Antibody binding to a DUF2845 domain-containing protein

The target is a DUF2845 domain-containing protein from Atopomonas hussainii.

Target sequence: MKAIPLSLTLLAGLLMASQAHAMRCGSKLVNEGDLAFEVLERCGEPKSRDIVGYTLSYDQRREFKIEEWIYGPKSGVYYILNFEGTRLHRIETRRKQ

Starting antibody Fv, numbered sequentially along each chain: VH: EVQLQQSGPELVKPGASVKMSCKASGYDISKGRLHWVKQKPGQGLEWIGYIYALIDDIKYNEKFKGKATLTSDKSSSTAYMELSSLASEDSAVYYCARSFGTLGMGYWGQGTLVTVSA VL: NIMMTQSPSSLAVSAGEKVTMSCKSSQSLLDSISGRNYLAWYQQKPGQSPKLLIYWASNRQSGVPDRFTGSGSGTDFTLTISSVQAEDLAVYYCHQDGSGYTFGGGTKLEIK

Here is the predicted structure of the unmutated complex.
């Protein structure tokens, strides 16, 4: 039991840290850095998605879409996902009042 | 083409309230953050708050809590700000502006002038 | 709460000159996960609404001339106009939206 409590504490700590920058969809997690198609596979269609702007690649040769996707509410929390091209760059959370 | 059209100027007495509007065309007003910004004559910009209606999220600058009330109505595509207990320091131009994420406020209304006169 | 300080408060230059203005934040605006600085620059011409010029410190908004350049990271940011034109007469505001929403005090640009 003592070894299990330590392992559970480390696991819980990792899950808590992941949840600060992650969204759970069933048993799967979505993390910053993930690809848009992976998010769709794991979480399905968002409540809302929009193209909100455009930016250039680092070499300034390609134009990338900037998208905002909304998931939730999930246990009283909305998730705002910001994509740059096909990559998830930021997850914000807002607790439903 | 996204446009934000604000209601006309208001001349009001101290102690009264005023409700101004910001009508959106070309997009769903409930999506993204719809901000309100104050500018006193000859002075800088001051953030009041936002409403993100799709996710029921309203946030106020602490300075404006109790002064400003933000609402929106999707069916008329209109956001509102009500200012209560007006005083001379509330005389300003009030802008509505739309943002997504941290991309800044890309769309602005033309402003509503509020003049509080005894 | 993040404080935003702009300098100078005003300046005057001749058309064709290079202009540089500064914006400093009381806290870093760099998000280590996204790698973005959550700083924007706005232009407000006399009698007009503010107009977004630059977001994420260095990304030009659509339709903004390439003579406008944003640079900097962390707490120190710069807006540069490489060859000022008469139509650039305005007050320029920086703004952070990484933690709350805060405008700087503005820099007034006049053309001699």
């Amino acid at each position: 039991m003592k070894a299990i409590p330590l392992s559970l504490t480390l696991l819980a700590g990792l899950l808590m840290a992941s949840q600060a920058h992650a969204m759970r969809c069933g048993s799967k997690l979505v993390n910053e850095g993930d690809l848009a198609f992976e998010v769709l596979e794991r979480c399905g269609e968002p409540k809302s998605r929009d193209i909100v702007g455009y930016t250039l690649s680092y070499d300034q040769r390609r134009e990338f879409k900037i998208e905002e996707w909304i998931y939730g509410p999930k246990s009283g929390v909305y998730y705002i996902l910001n994509f740059e091209g096909t990559r998830l760059h930021r997850i914000e959370t807002r607790r439903k009042q | 083409e996204v446009q934000l059209q604000q209601s006309g100027p208001e001349l009001v007495k101290p102690g009264a309230s005023v409700k101004m509007s910001c009508k959106a065309s070309g997009y769903d007003i409930s999506k993204g953050r719809l901000h309100w910004v104050k500018q006193k004559p000859g002075q800088g910009l001051e953030w009041i708050g936002y409403i993100y209606a799709l996710i029921d999220d309203i946030k106020y600058n602490e300075k404006f809590k109790g002064k400003a009330t933000l609402t929106s109505d999707k069916s008329s595509s209109t956001a509102y700000m009500e200012l209560s207990s007006l005083a001379s320091e509330d005389s300003a131009v009030y802008y509505c502006a739309r943002s997504f994420g941290t991309l800044g406020m890309g769309y602005w209304g033309q402003g509503t002038l509020v003049t509080v006169s005894a | 709460n993040i404080m935003m300080t702009q300098s100078p408060s005003s300046l005057a230059v001749s058309a064709g000159e290079k202009v540089t203005m500064s914006c400093k934040s009381s806290q870093s605006l760099l998000d280590s996960i996204s790698g973005r600085n959550y700083l924007a620059w706005y232009q407000q011409k006399p009698g007009q609404s503010p107009k977004l010029l630059i977001y994420w410190a260095s990304n030009r908004q659509s339709g903004v001339p390439d003579r406008f350049t944003g640079s900097g990271s962390g707490t120190d940011f710069t807006l540069t106009i490489s060859s000022v034109q008469a139509e650039d007469l305005a007050v320029y505001y920086c703004h952070q939206d990484g933690s709350g929403y805060t405008f700087g005090g503005g820099t007034k640009l006049e053309i001699k």

Every structure and every change in binding described here is a computer prediction, and none has been observed experimentally.

We begin with light-chain Asp31→Tyr, in CDR-L1, where the aspartate makes no lasting contact with the target. The modelled interface improves, and we keep the replacement. The tyrosine lies against target Arg90, while light-chain Ser34 now meets target His89 and the backbone of light-chain Gly98 hydrogen-bonds to Arg90. The ring probably helps by giving the long arginine side chain a surface to rest on.

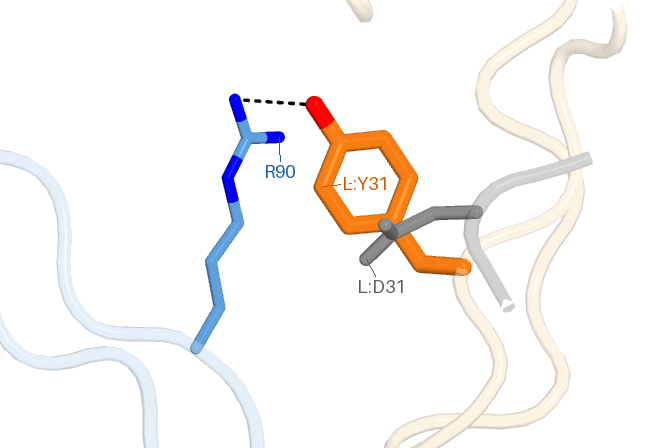
Light-chain Asp31→Tyr beside target Arg90, with the old side chain gray, the new one orange and target residues blue. Throughout, dashed lines are the polar contacts of just the one model drawn; the text goes by what most predictions agree on, which may be fewer bonds.

Next comes light-chain Gly98→Gln, at the CDR-L3 glycine whose backbone binds target Arg90. The result is a predicted gain, and it is carried forward. Glutamine preserves the backbone hydrogen bond and also bonds to Arg90 through its side chain, something glycine cannot do and a plausible source of the benefit.

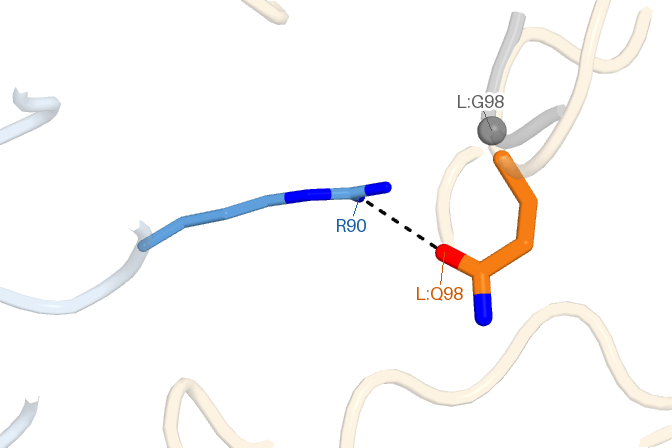
Light-chain Gly98→Gln with target Arg90.

Now consider light-chain Tyr31→Glu. In the best design so far, this tyrosine hydrogen-bonds to target Glu32 and rests against both Glu32 and Arg90. The modelled interface deteriorates sharply, so tyrosine stays. We might have expected glutamate to pair with Arg90, but it sits near the negative charge of Glu32. Repulsion and the missing ring together probably explain the loss.

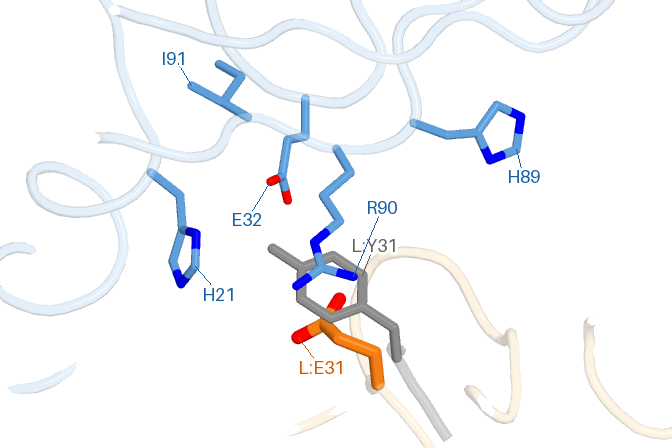
Light-chain Tyr31→Glu among target residues including Glu32, His89 and Arg90.

We move to CDR-H2 for heavy-chain Ile55→Glu, where the isoleucine leans on target Tyr78. This brings a large predicted loss and is discarded. The variant cannot be placed reliably on the target, so its contacts are unknown. One reasonable inference is that a charged group is costly against a largely nonpolar surface.

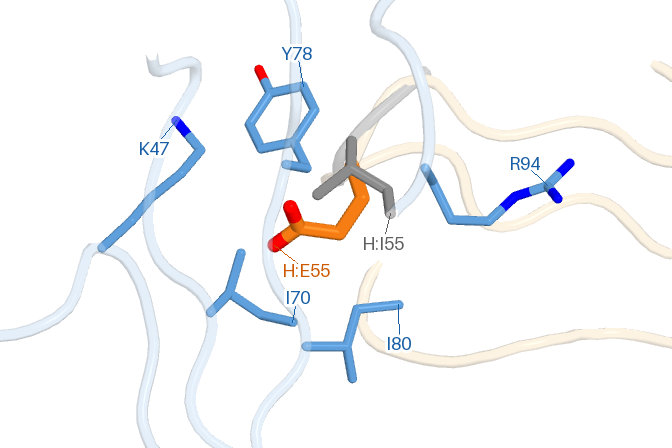
Heavy-chain Ile55→Glu, overlaid on the earlier design's pose, near target Ile70, Tyr78, Ile80 and Arg94.

The next step is heavy-chain Phe100→Ala in CDR-H3, where the ring touches target Val52. The modelled interface improves, and alanine joins the best design so far. It still reaches Val52, although hydrogen bonds to target Gln97 and the Tyr54 backbone disappear elsewhere. The contacts do not explain the gain, though the ring is evidently dispensable.

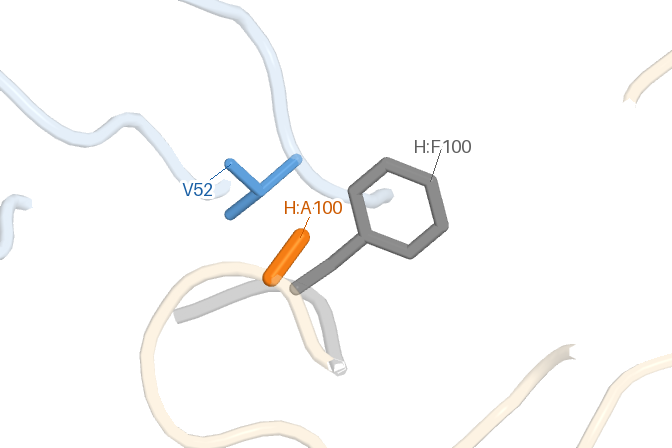
Heavy-chain Phe100→Ala with target Val52.

Back in CDR-L1, we have light-chain Ser34→Asn, at a serine that rests against target His89. Predicted binding is essentially unchanged, and serine stays. Asparagine keeps the contact and adds a hydrogen bond to the His89 backbone, but other contacts come and go. An extra hydrogen bond need not pay, perhaps because the same groups could otherwise bond to water.

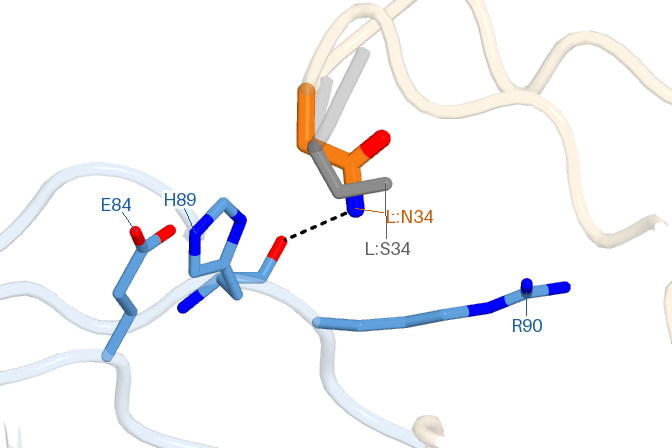
Light-chain Ser34→Asn near target Glu84, His89 and Arg90.

Heavy-chain Arg33→Gln changes a CDR-H1 residue that forms a salt bridge with target Glu92. We get a predicted loss, and the arginine is retained. Glutamine only grazes target Arg94, and the bridge is gone. A shorter, neutral side chain apparently cannot stand in for a positive charge opposite Glu92.

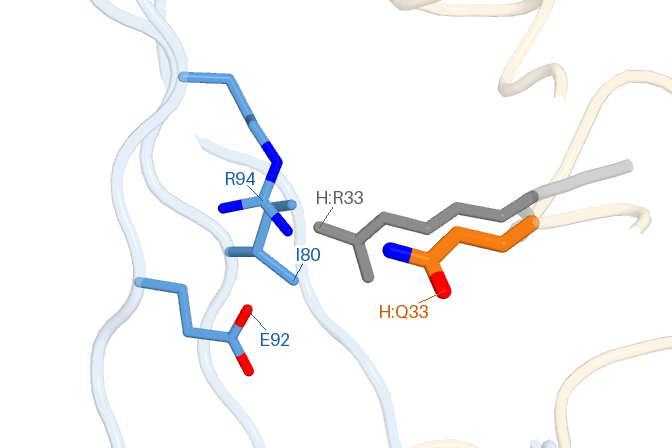
Heavy-chain Arg33→Gln near target Ile80, Glu92 and Arg94.

With heavy-chain Leu54→Ile we return to CDR-H2, where the leucine lies along target Lys47. The modelled interface holds about level, so leucine remains. Isoleucine brushes target Lys47, Ser48 and Ile70, and its neighbours shuffle their contacts. The exact branching of this nonpolar side chain seems to matter little.

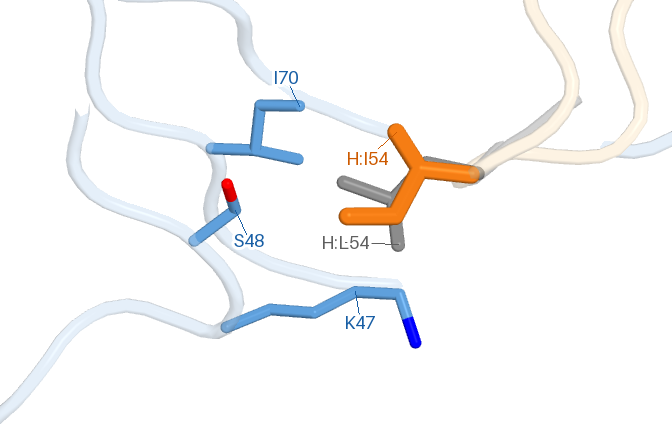
Heavy-chain Leu54→Ile near target Lys47, Ser48 and Ile70.

Then comes light-chain Arg36→Tyr, at a CDR-L1 arginine that makes a salt bridge with target Glu84. The modelled interface deteriorates, and we set the replacement aside. Tyrosine hydrogen-bonds to Glu84 and lies against both it and target His89, while light-chain Trp56 loses touch with Glu84. The new contacts look respectable, but they probably fall short of a charge pair.

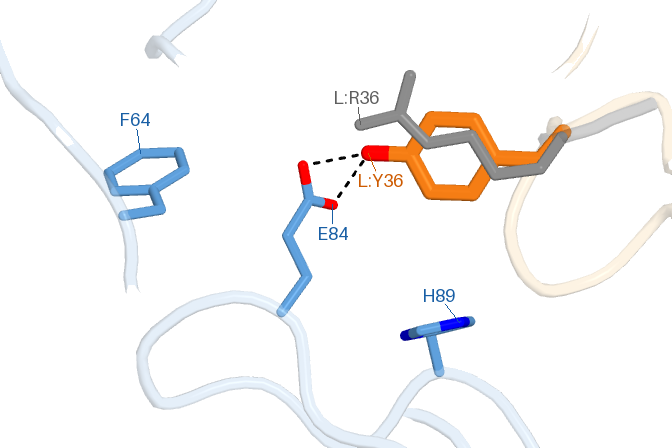
Light-chain Arg36→Tyr near target Phe64, Glu84 and His89.

Light-chain Ser34→Gly removes the side chain that touches target His89. There is no appreciable predicted change, and we stay with serine. Glycine makes no persistent contact with the target. Taken with the asparagine result, this suggests that the side chain here contributes little.

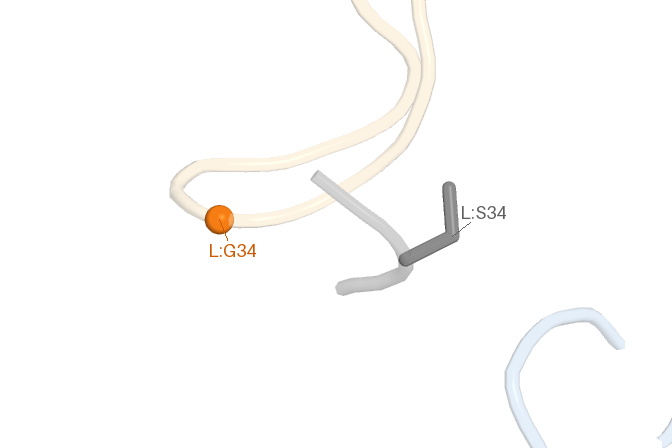
Light-chain Ser34→Gly, with the earlier binder overlaid on the new pose and no target residue near enough to draw.

Light-chain Tyr31→Asp restores the starting residue, in place of the tyrosine that hydrogen-bonds to target Glu32 and contacts Glu32 and Arg90. The predicted loss is large, and tyrosine stays. Like glutamate before it, aspartate ends up close to Glu32. Both acids point to the same likely cause: like charges meet where a ring once made useful contacts.

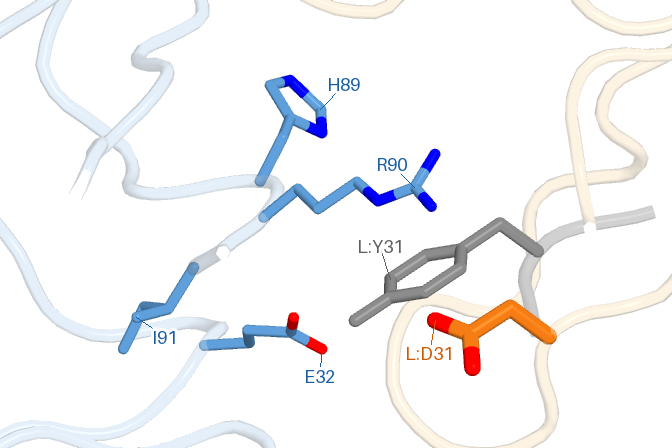
Light-chain Tyr31→Asp among target Glu32, His89, Arg90 and Ile91.

Now we take a pair, heavy-chain Leu54→Phe + light-chain Tyr31→Asp. The leucine touches target Lys47, and the tyrosine engages target Glu32 and Arg90. The modelled interface deteriorates greatly, and neither replacement is kept. Phenylalanine spreads across target Lys47, Ser48 and Ile70, while aspartate again faces Glu32. Since the aspartate alone causes a large predicted loss, we can say only that phenylalanine does not rescue it.

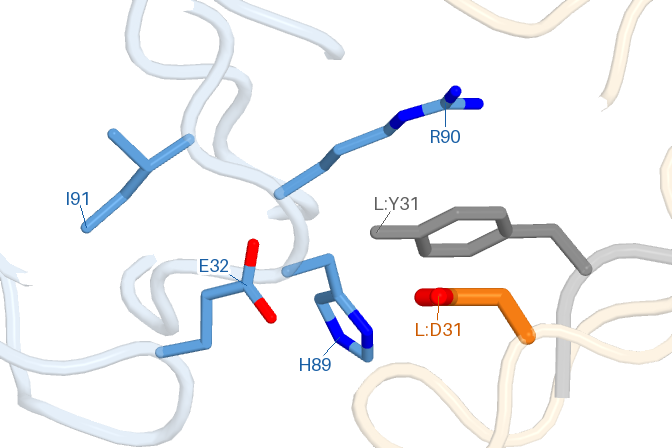
Light-chain Tyr31→Asp, one replacement of the pair, among target Glu32, His89, Arg90 and Ile91.

Heavy-chain Ile55→Trp replaces an isoleucine now nestled against target Tyr78, Ile80 and Arg94. A large predicted loss follows, so isoleucine is retained. As with glutamate, no trustworthy binding arrangement emerges. Tryptophan is hydrophobic but bulky, so the two results suggest that this site needs a compact shape as well as nonpolar character.

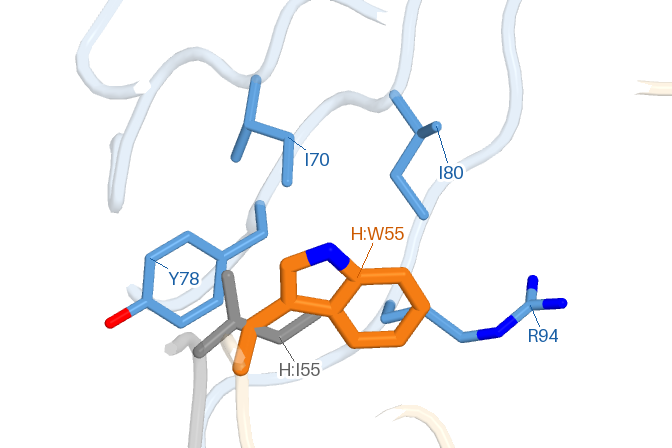
Heavy-chain Ile55→Trp near target Ile70, Tyr78, Ile80 and Arg94.

The next step combines light-chain Ile33→Ser + light-chain Tyr55→Gly. The CDR-L1 isoleucine rests on target Glu32, and the framework tyrosine only skims target Tyr54 and Thr55. Together they give a predicted gain, and both enter the best design so far. Serine stays against Glu32 and hydrogen-bonds to it, while glycine has no stable contact. Elsewhere, heavy-chain Arg98 takes over the salt bridge to target Asp50 from heavy-chain Lys31 and bonds to the target Ile51 backbone. A hydroxyl may suit Glu32 better, or removing the ring may let the antibody settle differently; we cannot divide the credit.

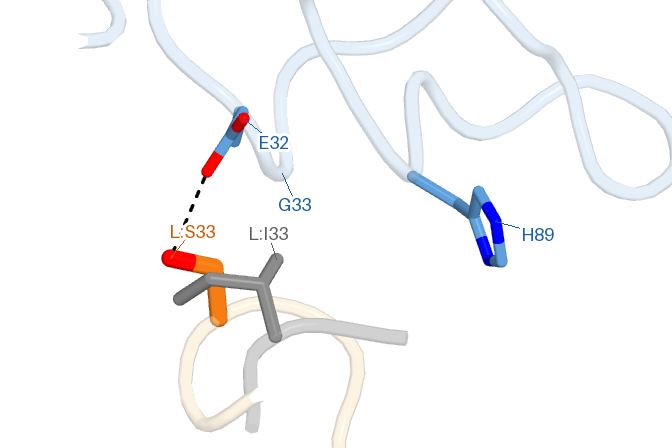
Light-chain Ile33→Ser, one replacement of the pair, near target Glu32, Gly33 and His89.

Another pair is heavy-chain Tyr27→Glu + light-chain Ser33→Lys. The CDR-H1 tyrosine is in slight contact with target Asp50, and the serine hydrogen-bonds to target Glu32. The modelled interface deteriorates, and both are dropped. Glutamate brings a negative charge close to Asp50, and lysine lies against target His21 instead of pairing with Glu32. Heavy-chain Arg98 also loses its bond to the Ile51 backbone. Either replacement, or both, could be responsible.

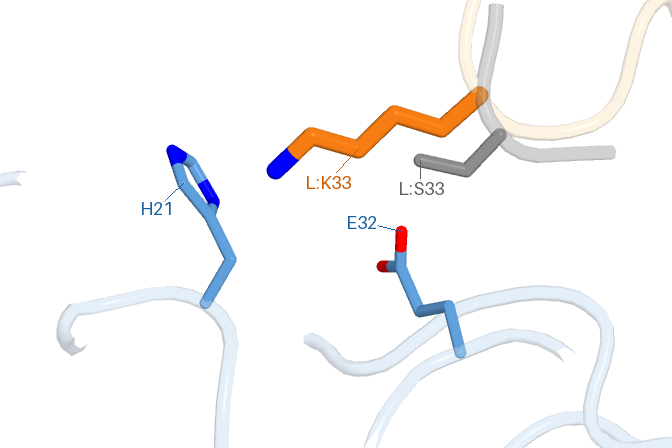
Light-chain Ser33→Lys, one replacement of the pair, near target His21 and Glu32.

Heavy-chain Thr102→Asp alters a CDR-H3 residue that hydrogen-bonds to target His89. Predicted binding stays much the same, and threonine remains. Aspartate gives up that bond and rests against target Asn82, while light-chain Arg60 gains a backbone hydrogen bond with target Leu56. The changes may roughly cancel.

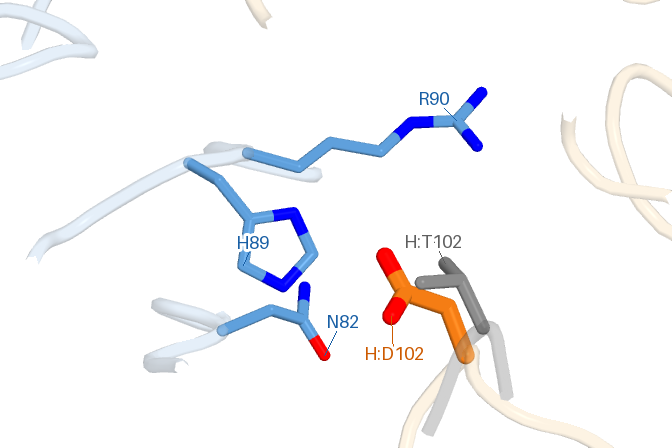
Heavy-chain Thr102→Asp near target Asn82, His89 and Arg90.

The best design overall therefore carries heavy-chain Phe100→Ala + light-chain Asp31→Tyr + light-chain Ile33→Ser + light-chain Tyr55→Gly + light-chain Gly98→Gln. It shows a large predicted gain over the start, and its interface is modelled with confidence.

Final sequence: VH: EVQLQQSGPELVKPGASVKMSCKASGYDISKGRLHWVKQKPGQGLEWIGYIYALIDDIKYNEKFKGKATLTSDKSSSTAYMELSSLASEDSAVYYCARSAGTLGMGYWGQGTLVTVSA VL: NIMMTQSPSSLAVSAGEKVTMSCKSSQSLLYSSSGRNYLAWYQQKPGQSPKLLIGWASNRQSGVPDRFTGSGSGTDFTLTISSVQAEDLAVYYCHQDQSGYTFGGGTKLEIK

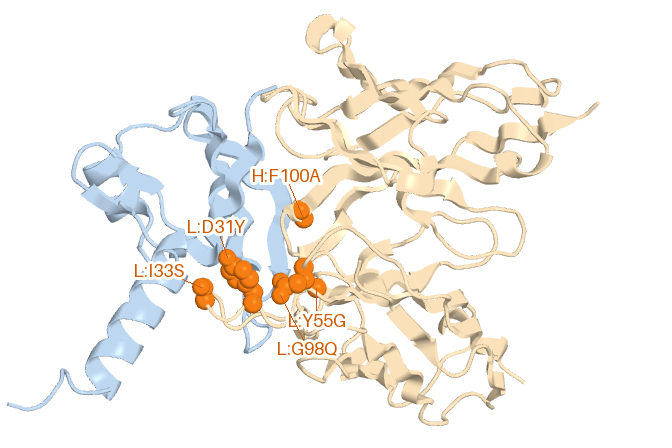
The whole final complex, with the target pale blue, the antibody pale orange and side chains that differ from the start as orange spheres.

So what does this target want? The predictions favor an uncharged aromatic residue, tyrosine, at light-chain 31 against target Glu32 and Arg90, and a compact hydrophobic residue, isoleucine, at heavy-chain 55 against target Tyr78, Ile80 and Arg94. They favor arginines at heavy-chain 33 and light-chain 36, opposite target Glu92 and Glu84. The final model also uses heavy-chain Asp57 against target Arg94, heavy-chain Arg98 against target Asp50, and light-chain Tyr38 and Trp56 around target His89, though none of these was varied.

Alanine at heavy-chain 100 and glutamine at light-chain 98 are favored too, although neither keeps a steady contact in the final model. Light-chain Ser33 and Gly55 are supported only as a pair. Light-chain 34 and heavy-chain 54 and 102 tolerate the single replacements tried.

Above all, the predictions argue against an acid at light-chain 31 and against a negative charge or a bulky ring at heavy-chain 55. They also discourage trading either tested arginine salt bridge for neutral contacts, even when a hydrogen bond takes its place.